The target was the cytotoxic translational repressor of a toxin-antitoxin stability system from unclassified Candidatus Nanohaloarchaea, possibly a single domain of it.

Target sequence: MNYSFKETAKNSLEELDVDEVKEILRLIEEMIEEGFSHPKVKMIKERNGDWVYRLKVDRENTNHRVFLDYVEGDIKILDIMHRDVAYEGKYGNG

Starting nanobody binder, numbered sequentially along the chain: QVQLVESGGGLVQAGGSLRLSCAASGFPLSEGANRWYRQAPGKEREWVAAISSSRGNTYYADSVKGRFTISRDNAKNTVYLQMNSLKPEDTAVYYCNVLRIGSNPSVDEYWGQGTQVTVSA

Predicted starting complex, target first:
Amino acid sequence: MNYSFKETAKNSLEELDVDEVKEILRLIEEMIEEGFSHPKVKMIKERNGDWVYRLKVDRENTNHRVFLDYVEGDIKILDIMHRDVAYEGKYGNG
Amino acid sequence: QVQLVESGGGLVQAGGSLRLSCAASGFPLSEGANRWYRQAPGKEREWVAAISSSRGNTYYADSVKGRFTISRDNAKNTVYLQMNSLKPEDTAVYYCNVLRIGSNPSVDEYWGQGTQVTVSA
């Protein structure tokens, strides 16, 4: 199973400390190994009505939400946002 | 072998300017995010500025906004930090940093050895 980053998600990672990046990537790889039943993964409804997967990253110094799609056997990382702002836009449901 | 070499540090009076350079070998700087950090004696290292990998978007710490400018010259494989209106609190060792994030991912981080900037009152 391969995964890739949408450019906005890659740019978000480039703004973080390396320890934050490594933790986010570690949890993404853990999700890939365990599948979408992983306890940190949930389907959520976007503001426009579409469904997306969300991976929770909650560690002492790393508190982020990873939004992703799964299409044709591949994972596409759409956005990575700090938890405090992750639901203010398109991933907010009301 | 990846190496990052900073230069351009020195002693300058408050209000003055310096331009730091970070020359890279073994790695095209455009393939990673290029960052500047600084560390004053007895203080924690702090992030100062960054330029993103492909599009060259720039970001600054609040303490340096409007005074510092980061830029990159891909042909020379060098990133710069133009520091204007320098203040004594800008005194620190400045470090160049490169963060590379690949597909399926590899993450690599590289640091330079640092260059001293001293701003006298």
């Amino acid at each position: 199973m391969n995964y890739s980053f949408k450019e906005t998600a890659k740019n978000s990672l480039e703004e973080l400390d390396v320890d934050e990046v490594k933790e986010i990537l570690r949890l993404i790889e853990e999700m890939i190994e365990e599948g979408f039943s992983h306890p940190k993964v949930k389907m959520i409804k976007e503001r426009n009505g579409d469904w997306v997967y969300r991976l929770k990253v909650d560690r002492e110094n790393t508190n982020h939400r990873v939004f992703l799609d799964y299409v044709e056997g591949d994972i596409k990382i759409l956005d990575i946002m700090h938890r405090d702002v992750a639901y203010e836009g398109k991933y907010g449901n009301g | 072998q990846v190496q990052l070499v900073e230069s351009g540090g020195g002693l300058v009076q408050a209000g003055g300017s310096l331009r730091l350079s970070c020359a890279a070998s073994g790695f095209p700087l455009s393939e990673g995010a290029n960052r500047w950090y600084r560390q004053a004696p007895g203080k924690e290292r702090e992030w100062v500025a960054a330029i993103s990998s492909s599009r060259g978007n720039t970001y600054y710490a609040d303490s340096v906004k409007g005074r510092f400018t980061i830029s990159r010259d891909n042909a020379k494989n060098t990133v710069y930090l133009q520091m204007n209106s320098l203040k004594p609190e800008d005194t620190a060792v400045y470090y160049c940093n490169v963060l590379r994030i690949g597909s399926n991912p590899s993450v690599d981080e590289y640091w330079g050895q640092g260059t001293q900037v001293t701003v006298s009152a």

Every structure and binding outcome here came from computation rather than experiment.

The first mutant, R35H in the binder's CDR1, was predicted to leave binding about as it was. The starting design could not be placed reliably on the target, so Arg35 had no contacts to compare. The shorter His35 only grazed the target's Glu14 and Leu16. The starting sequence remained the working design.

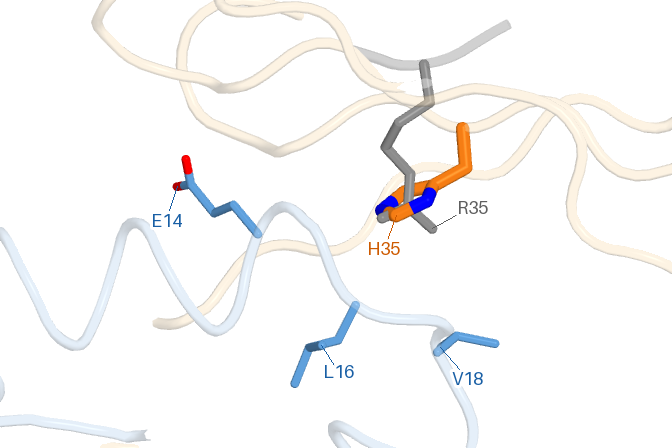
R35H near target Glu14, Leu16 and Val18, with the old side chain gray, the new one orange and target residues blue, as in all close-ups. Dashes in these pictures mark polar contacts in a single prediction; some don't hold up in repeat predictions, and the text doesn't count them.

S53G+L99Y seemed, in the model, to hurt binding. It removed a hydroxyl from CDR2 and put an aromatic ring in place of a leucine in CDR3. Neither this mutant nor its parent settled into a dependable pose, so contacts could not explain the drop. Both mutations were discarded.

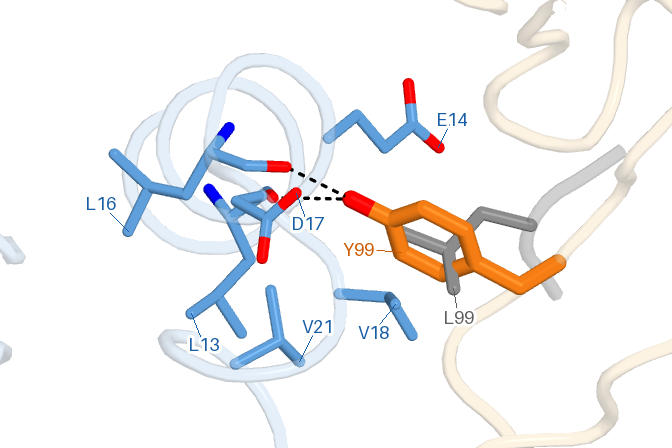
L99Y with target Leu13, Glu14, Leu16, Asp17, Val18 and Val21.

In silico, Y59K in CDR2 raised affinity for the target. With Tyr59 the binder's placement had been uncertain, whereas Lys59 lay against the target's Glu15 and formed a salt bridge with it. A positive charge plausibly suited this acidic stretch of helix, where Glu14 and Glu15 sit side by side. The mutant became the working design.

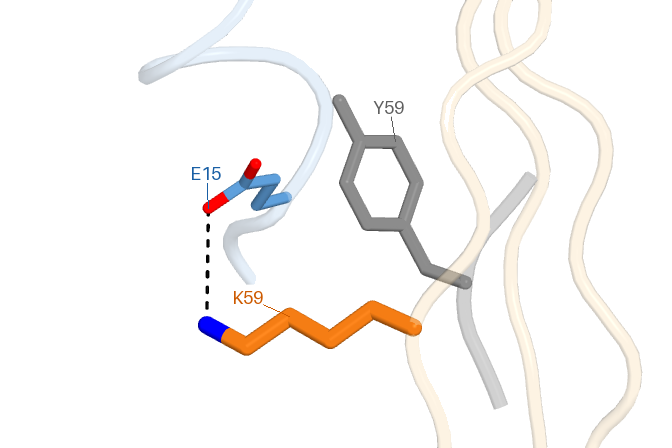
Y59K beside target Glu15.

R35K+S53L brought a large loss in predicted affinity, and the pose became unreliable. Binder Arg35 had hydrogen-bonded to the backbone of target Glu14 and Leu16, while Ser53 had bonded to Glu14 through both backbone and side chain. Lysine keeps the charge but lacks arginine's broad hydrogen-bonding head, and leucine has no hydroxyl. Either could have been responsible, and neither was kept.

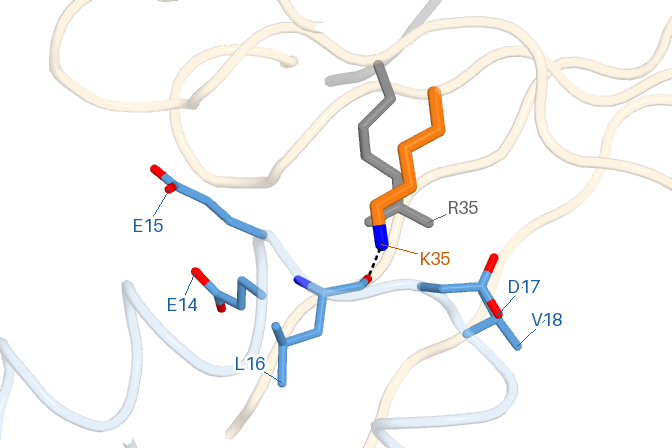
R35K with target Glu14, Glu15, Leu16, Asp17 and Val18.

K59P+P105G was computed to be affinity-enhancing. Pro59 gave up the salt bridge but still rested on target Glu15, and nearby binder Asn57 gained a hydrogen bond to that glutamate. In CDR3, Pro105 had leaned on target Tyr3, Leu25 and Glu29, while Gly105 merely brushed Tyr3 and Leu25. A stiffer CDR2 or a freer CDR3 may have outweighed the lost contacts, though the two effects could not be separated. Both mutations entered the working design.

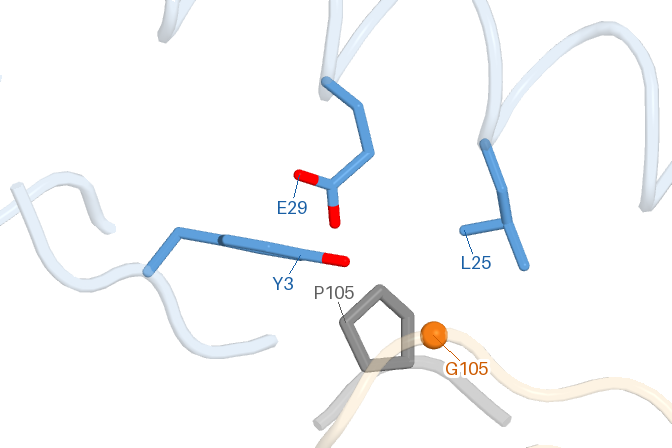
P105G near target Tyr3, Leu25 and Glu29.

S53K+G105Y was predicted to weaken binding sharply, leaving no trustworthy pose. Binder Ser53 had been hydrogen-bonded to target Glu14, and Gly105 had only skimmed Tyr3 and Leu25. Although lysine complements a glutamate in charge, it may have been too long for serine's close fit, and tyrosine may have crowded or constrained CDR3. The pair was set aside.

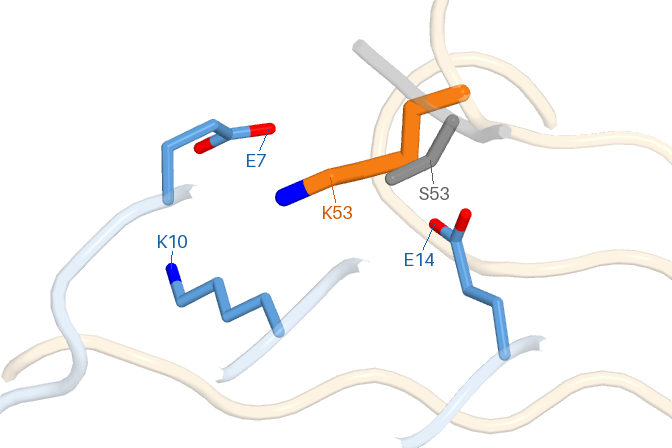
S53K among target Glu7, Lys10 and Glu14.

S54K+L99R appeared to hurt modelled binding badly. Binder Ser54 had hydrogen-bonded to target Glu7 and Leu99 had rested against Glu14, but the mutant could not be placed with confidence. Both new side chains were positive and both replaced residues touching glutamates, so opposite charge alone was evidently not enough. Size and shape probably mattered too. The working design was unchanged.

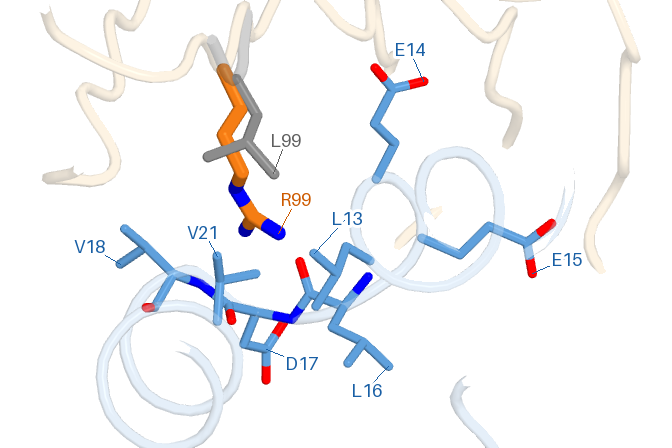
L99R laid onto the earlier design's pose, with target Leu13 through Val18 and Val21.

In silico, S52D+S53V lowered affinity steeply, and the binder lost its defined placement. Ser52 had made only light contact with target Asn11 and Glu14, while Ser53 had hydrogen-bonded to Glu14. Aspartate would bring a negative charge toward that glutamate, and valine would remove the hydroxyl that engaged it. Either could explain the result, and both were dropped.

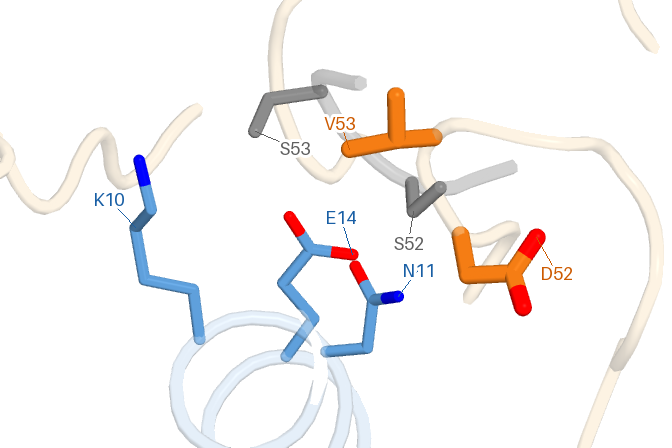
S52D+S53V with target Lys10, Asn11 and Glu14.

S52Y+I101E gave a large computed loss in affinity, with no credible pose. Binder Ser52 had sat at the edge of target Asn11 and Glu14, where a tyrosine might not fit. Ile101 in CDR3 had nestled against target Leu13 and Val21, a nonpolar patch that would offer a glutamate little in return for shedding its water. Neither mutation was retained.

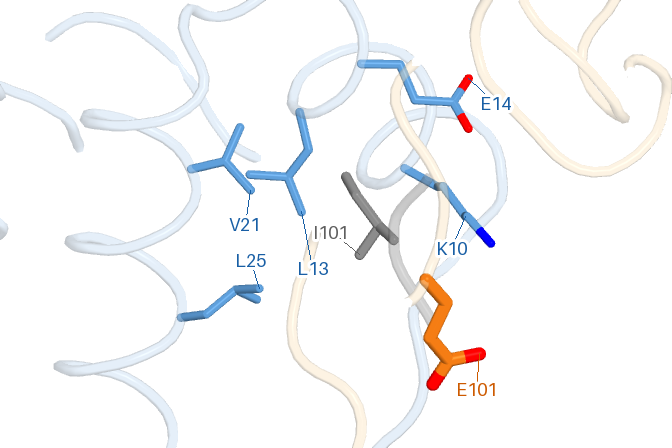
I101E laid onto the earlier design's pose, with target Lys10, Leu13, Glu14, Val21 and Leu25.

L99D was predicted to be strongly affinity-lowering. Binder Leu99 had lain against target Glu14, and this single change was enough to make the pose unreliable. Repulsion from the glutamate may have contributed. Since the mutants with tyrosine or arginine here had also fared worse, albeit with second mutations, the broader inference was that the site suited a medium-sized aliphatic side chain. Leu99 stayed.

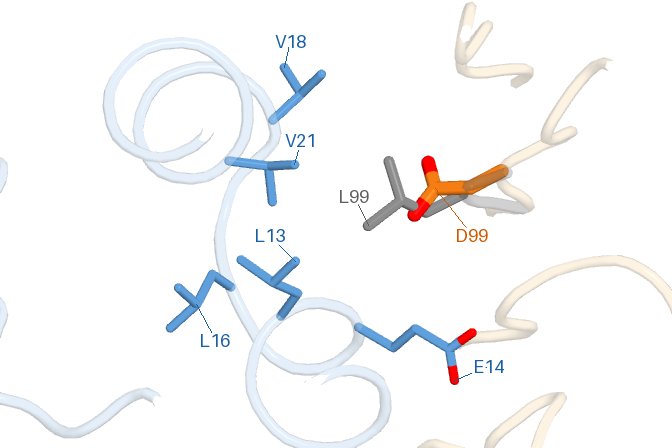
L99D laid onto the earlier design's pose, with target Leu13, Glu14, Leu16, Val18 and Val21.

P59T+V107I weakened predicted binding to the target. In CDR3, Ile107 kept valine's contacts with target Val21 and Lys22 and also reached Leu25, and binder Arg55 gained a salt bridge to Glu7. However, Thr59 had only a faint hold on Glu15 compared with proline, and Asn57 lost its hydrogen bond there. The looser grip on Glu15 may have outweighed the additions, although isoleucine was not tested alone. The mutant was not adopted.

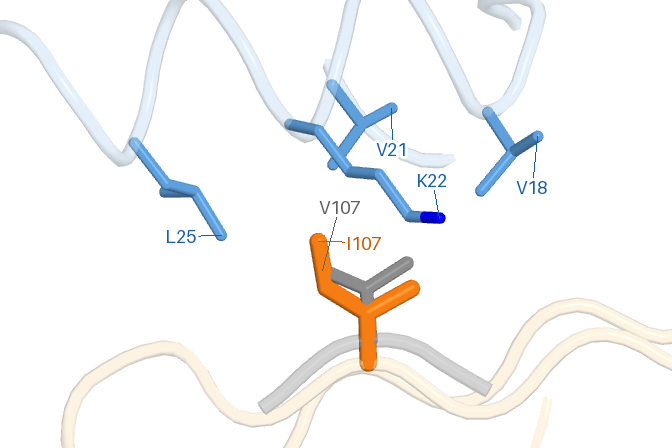
V107I with target Val18, Val21, Lys22 and Leu25.

S52T+S54G seemed to help binding in the model. Where binder Ser52 had just reached target Asn11 and Glu14, Thr52 sat firmly on both and hydrogen-bonded to Asn11. Gly54 gave up serine's hydrogen bond to Glu7, but the backbones of binder Ser53 and Arg55 gained bonds to Asn11 and Glu7, respectively. Threonine's added methyl and glycine's flexibility may together have let CDR2 settle closer to the helix. Both were carried into the working design.

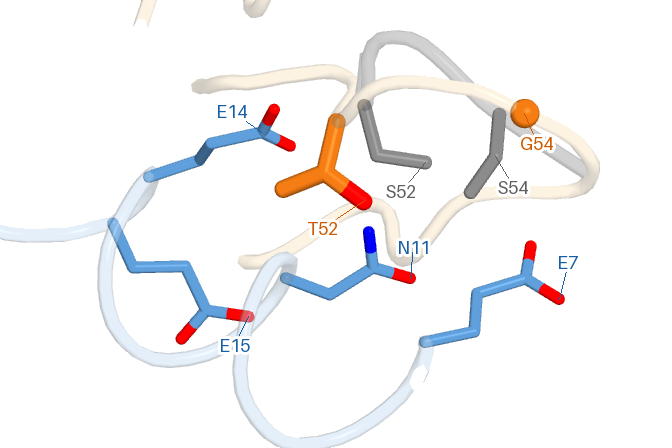
S52T+S54G with target Glu7, Asn11, Glu14 and Glu15.

In silico, P59Y lowered affinity for the target. The restored tyrosine touched target Glu15, as proline had, and added a hydrogen bond to it. Meanwhile, binder Asn57 lost its bond to Glu15 and Thr52 lost its bond to Asn11. Proline's value therefore seemed to lie partly in positioning its CDR2 neighbours, and Pro59 was kept.

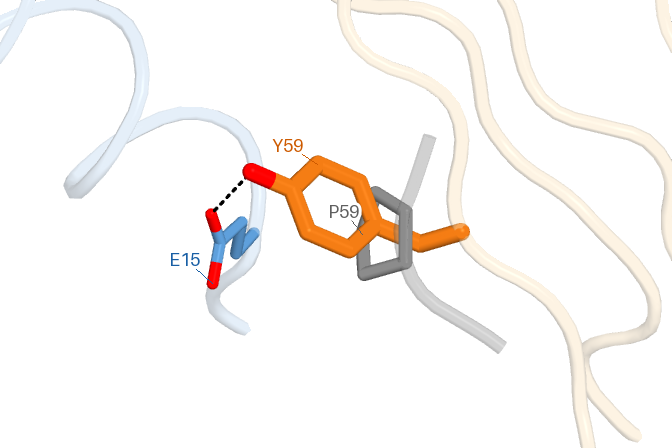
P59Y beside target Glu15.

N34S+P59Y came out as a loss in predicted affinity. Binder position 34, in CDR1, made no lasting contact with the target as either asparagine or serine. Tyr59 again replaced proline's simple contact with a hydrogen-bonded one to target Glu15, and Asn57 again lost its own bond. Because P59Y had been unfavourable alone, it was the likelier cause. The working design stood.

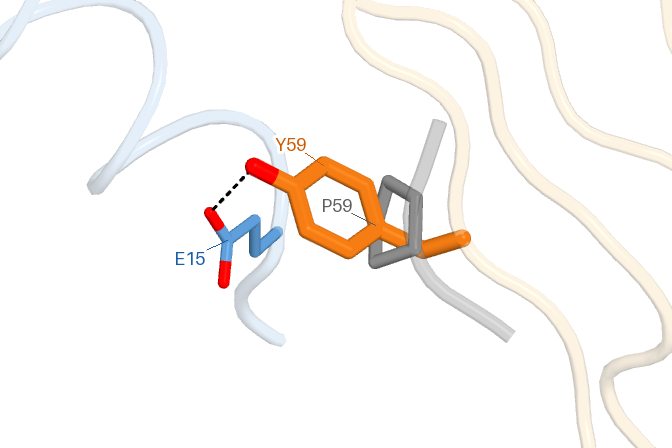
P59Y from the N34S+P59Y mutant, with target Glu15.

A33S+S103Y was modelled as affinity-enhancing, and the binder shifted on the target. In CDR1, Ser33 kept alanine's contact with target Glu14 and added a hydrogen bond to its backbone. In CDR3, Ser103 had only grazed target Tyr3, whereas Tyr103 lay across Phe5, Glu7 and Lys10, hydrogen-bonded to Glu7, and paired backbone to backbone with Phe5 in a target strand.

The framework also gained contacts. Binder Tyr37 hydrogen-bonded to target Asp17 and the backbone of Val18, and Trp47 rested on Asp17. In exchange, Thr52 lost its hold on Asn11, as did the backbone of Ser53. The gain probably reflected this whole rearrangement and could not be assigned to one mutation. Both joined the working design.

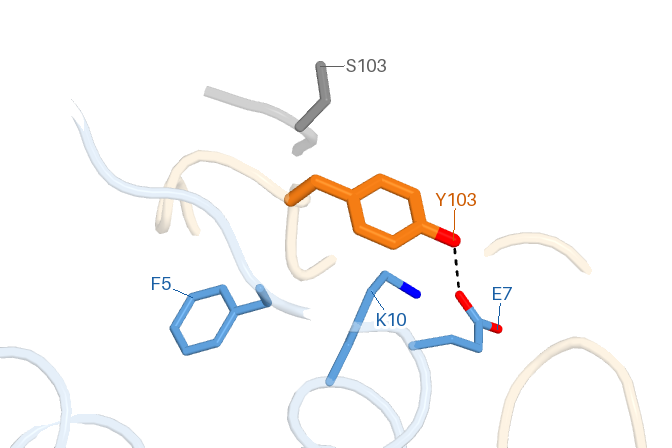
S103Y with target Phe5, Glu7 and Lys10, the old binder laid onto the new pose.

I101Q+Y103N was expected to weaken binding greatly, and its placement was uncertain. Binder Ile101 had pressed against target Leu13 and Glu14, while Tyr103 had spanned Phe5, Glu7 and Lys10. Both amides can form hydrogen bonds, but neither offers the nonpolar surface of the residue it replaced, which may have loosened CDR3. The mutations were discarded.

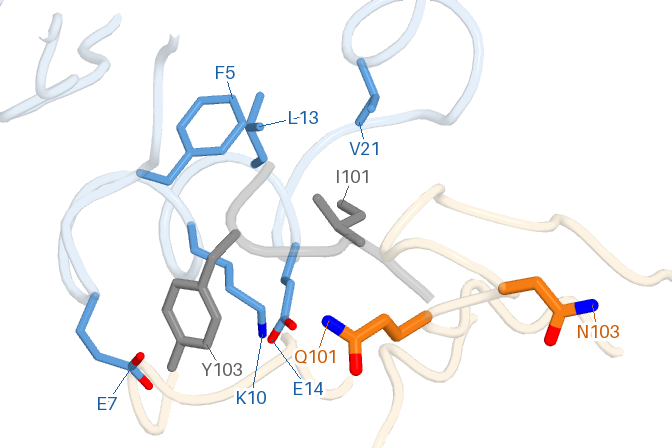
I101Q+Y103N laid onto the earlier design's pose, with target Phe5, Glu7, Lys10, Leu13, Glu14 and Val21.

S33D+Y103F seemed to hurt predicted binding severely, and no dependable pose remained. Aspartate put a negative charge where binder Ser33 had touched target Glu14 and bonded to its backbone. Phenylalanine preserved the ring of Tyr103 but removed the hydroxyl that could bond to Glu7. Repulsion, the missing hydroxyl or both may have been at fault, and neither mutation was kept.

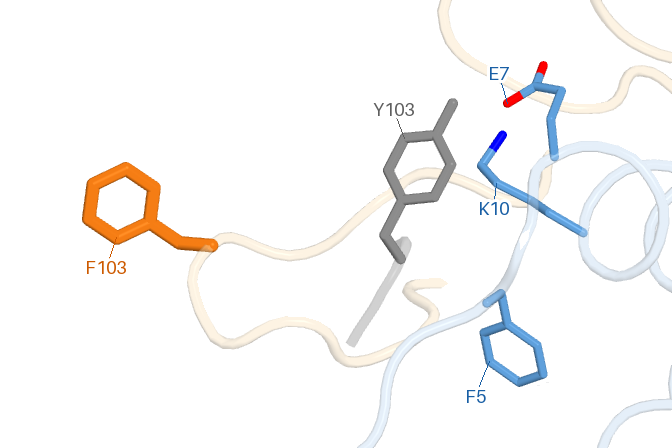
Y103F laid onto the earlier design's pose, with target Phe5, Glu7 and Lys10.

The best design overall was the one reached with A33S+S103Y, which differed from the start by A33S+S52T+S54G+Y59P+S103Y+P105G. Its predicted binding was far better than that of the starting nanobody, and its modelled interface was moderately confident.

Final sequence: QVQLVESGGGLVQAGGSLRLSCAASGFPLSEGSNRWYRQAPGKEREWVAAITSGRGNTPYADSVKGRFTISRDNAKNTVYLQMNSLKPEDTAVYYCNVLRIGYNGSVDEYWGQGTQVTVSA

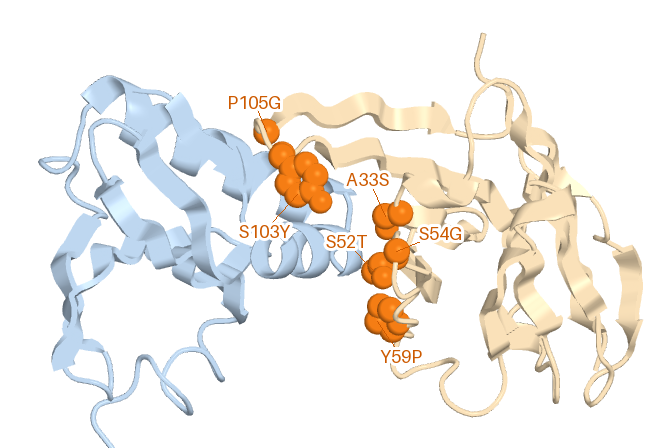
The whole final complex, with the target pale blue, the binder pale orange and side chains that differ from the start as orange spheres.

The predictions favoured a binder that surrounded the target's Glu14 and Glu15 with closely fitting, mostly neutral groups. Small hydroxyl residues suited binder positions 33, 52 and 53: Ser33 and Ser53 hydrogen-bonded to Glu14, and Thr52 rested on both glutamates. Arg35 bonded to the backbone of Glu14 and Leu16. Asn57 engaged Glu15, apparently helped by the compact, rigid Pro59, and framework Tyr37 and Trp47 covered the loop at Asp17.

In CDR3, the models favoured aliphatic side chains at 99 and 101, with Leu99 on target Val18 and Val21 and Ile101 on Leu13 and Glu14. Tyr103 supplied a ring and a hydroxyl for the surface around Phe5, Glu7 and Lys10, and binder Glu109 formed a salt bridge with Lys22. Glycine was accommodated at 54 and 105, though each arrived with a partner mutation.

The predictions argued most directly against aspartate at 99 and a return to tyrosine at 59. Evidence from paired mutations also discouraged acidic residues near Glu14, bulky ones at 52 and 53, loss of the serine hydroxyl at 53, polar replacements for Ile101, and adding lysine or arginine merely because a glutamate lay nearby.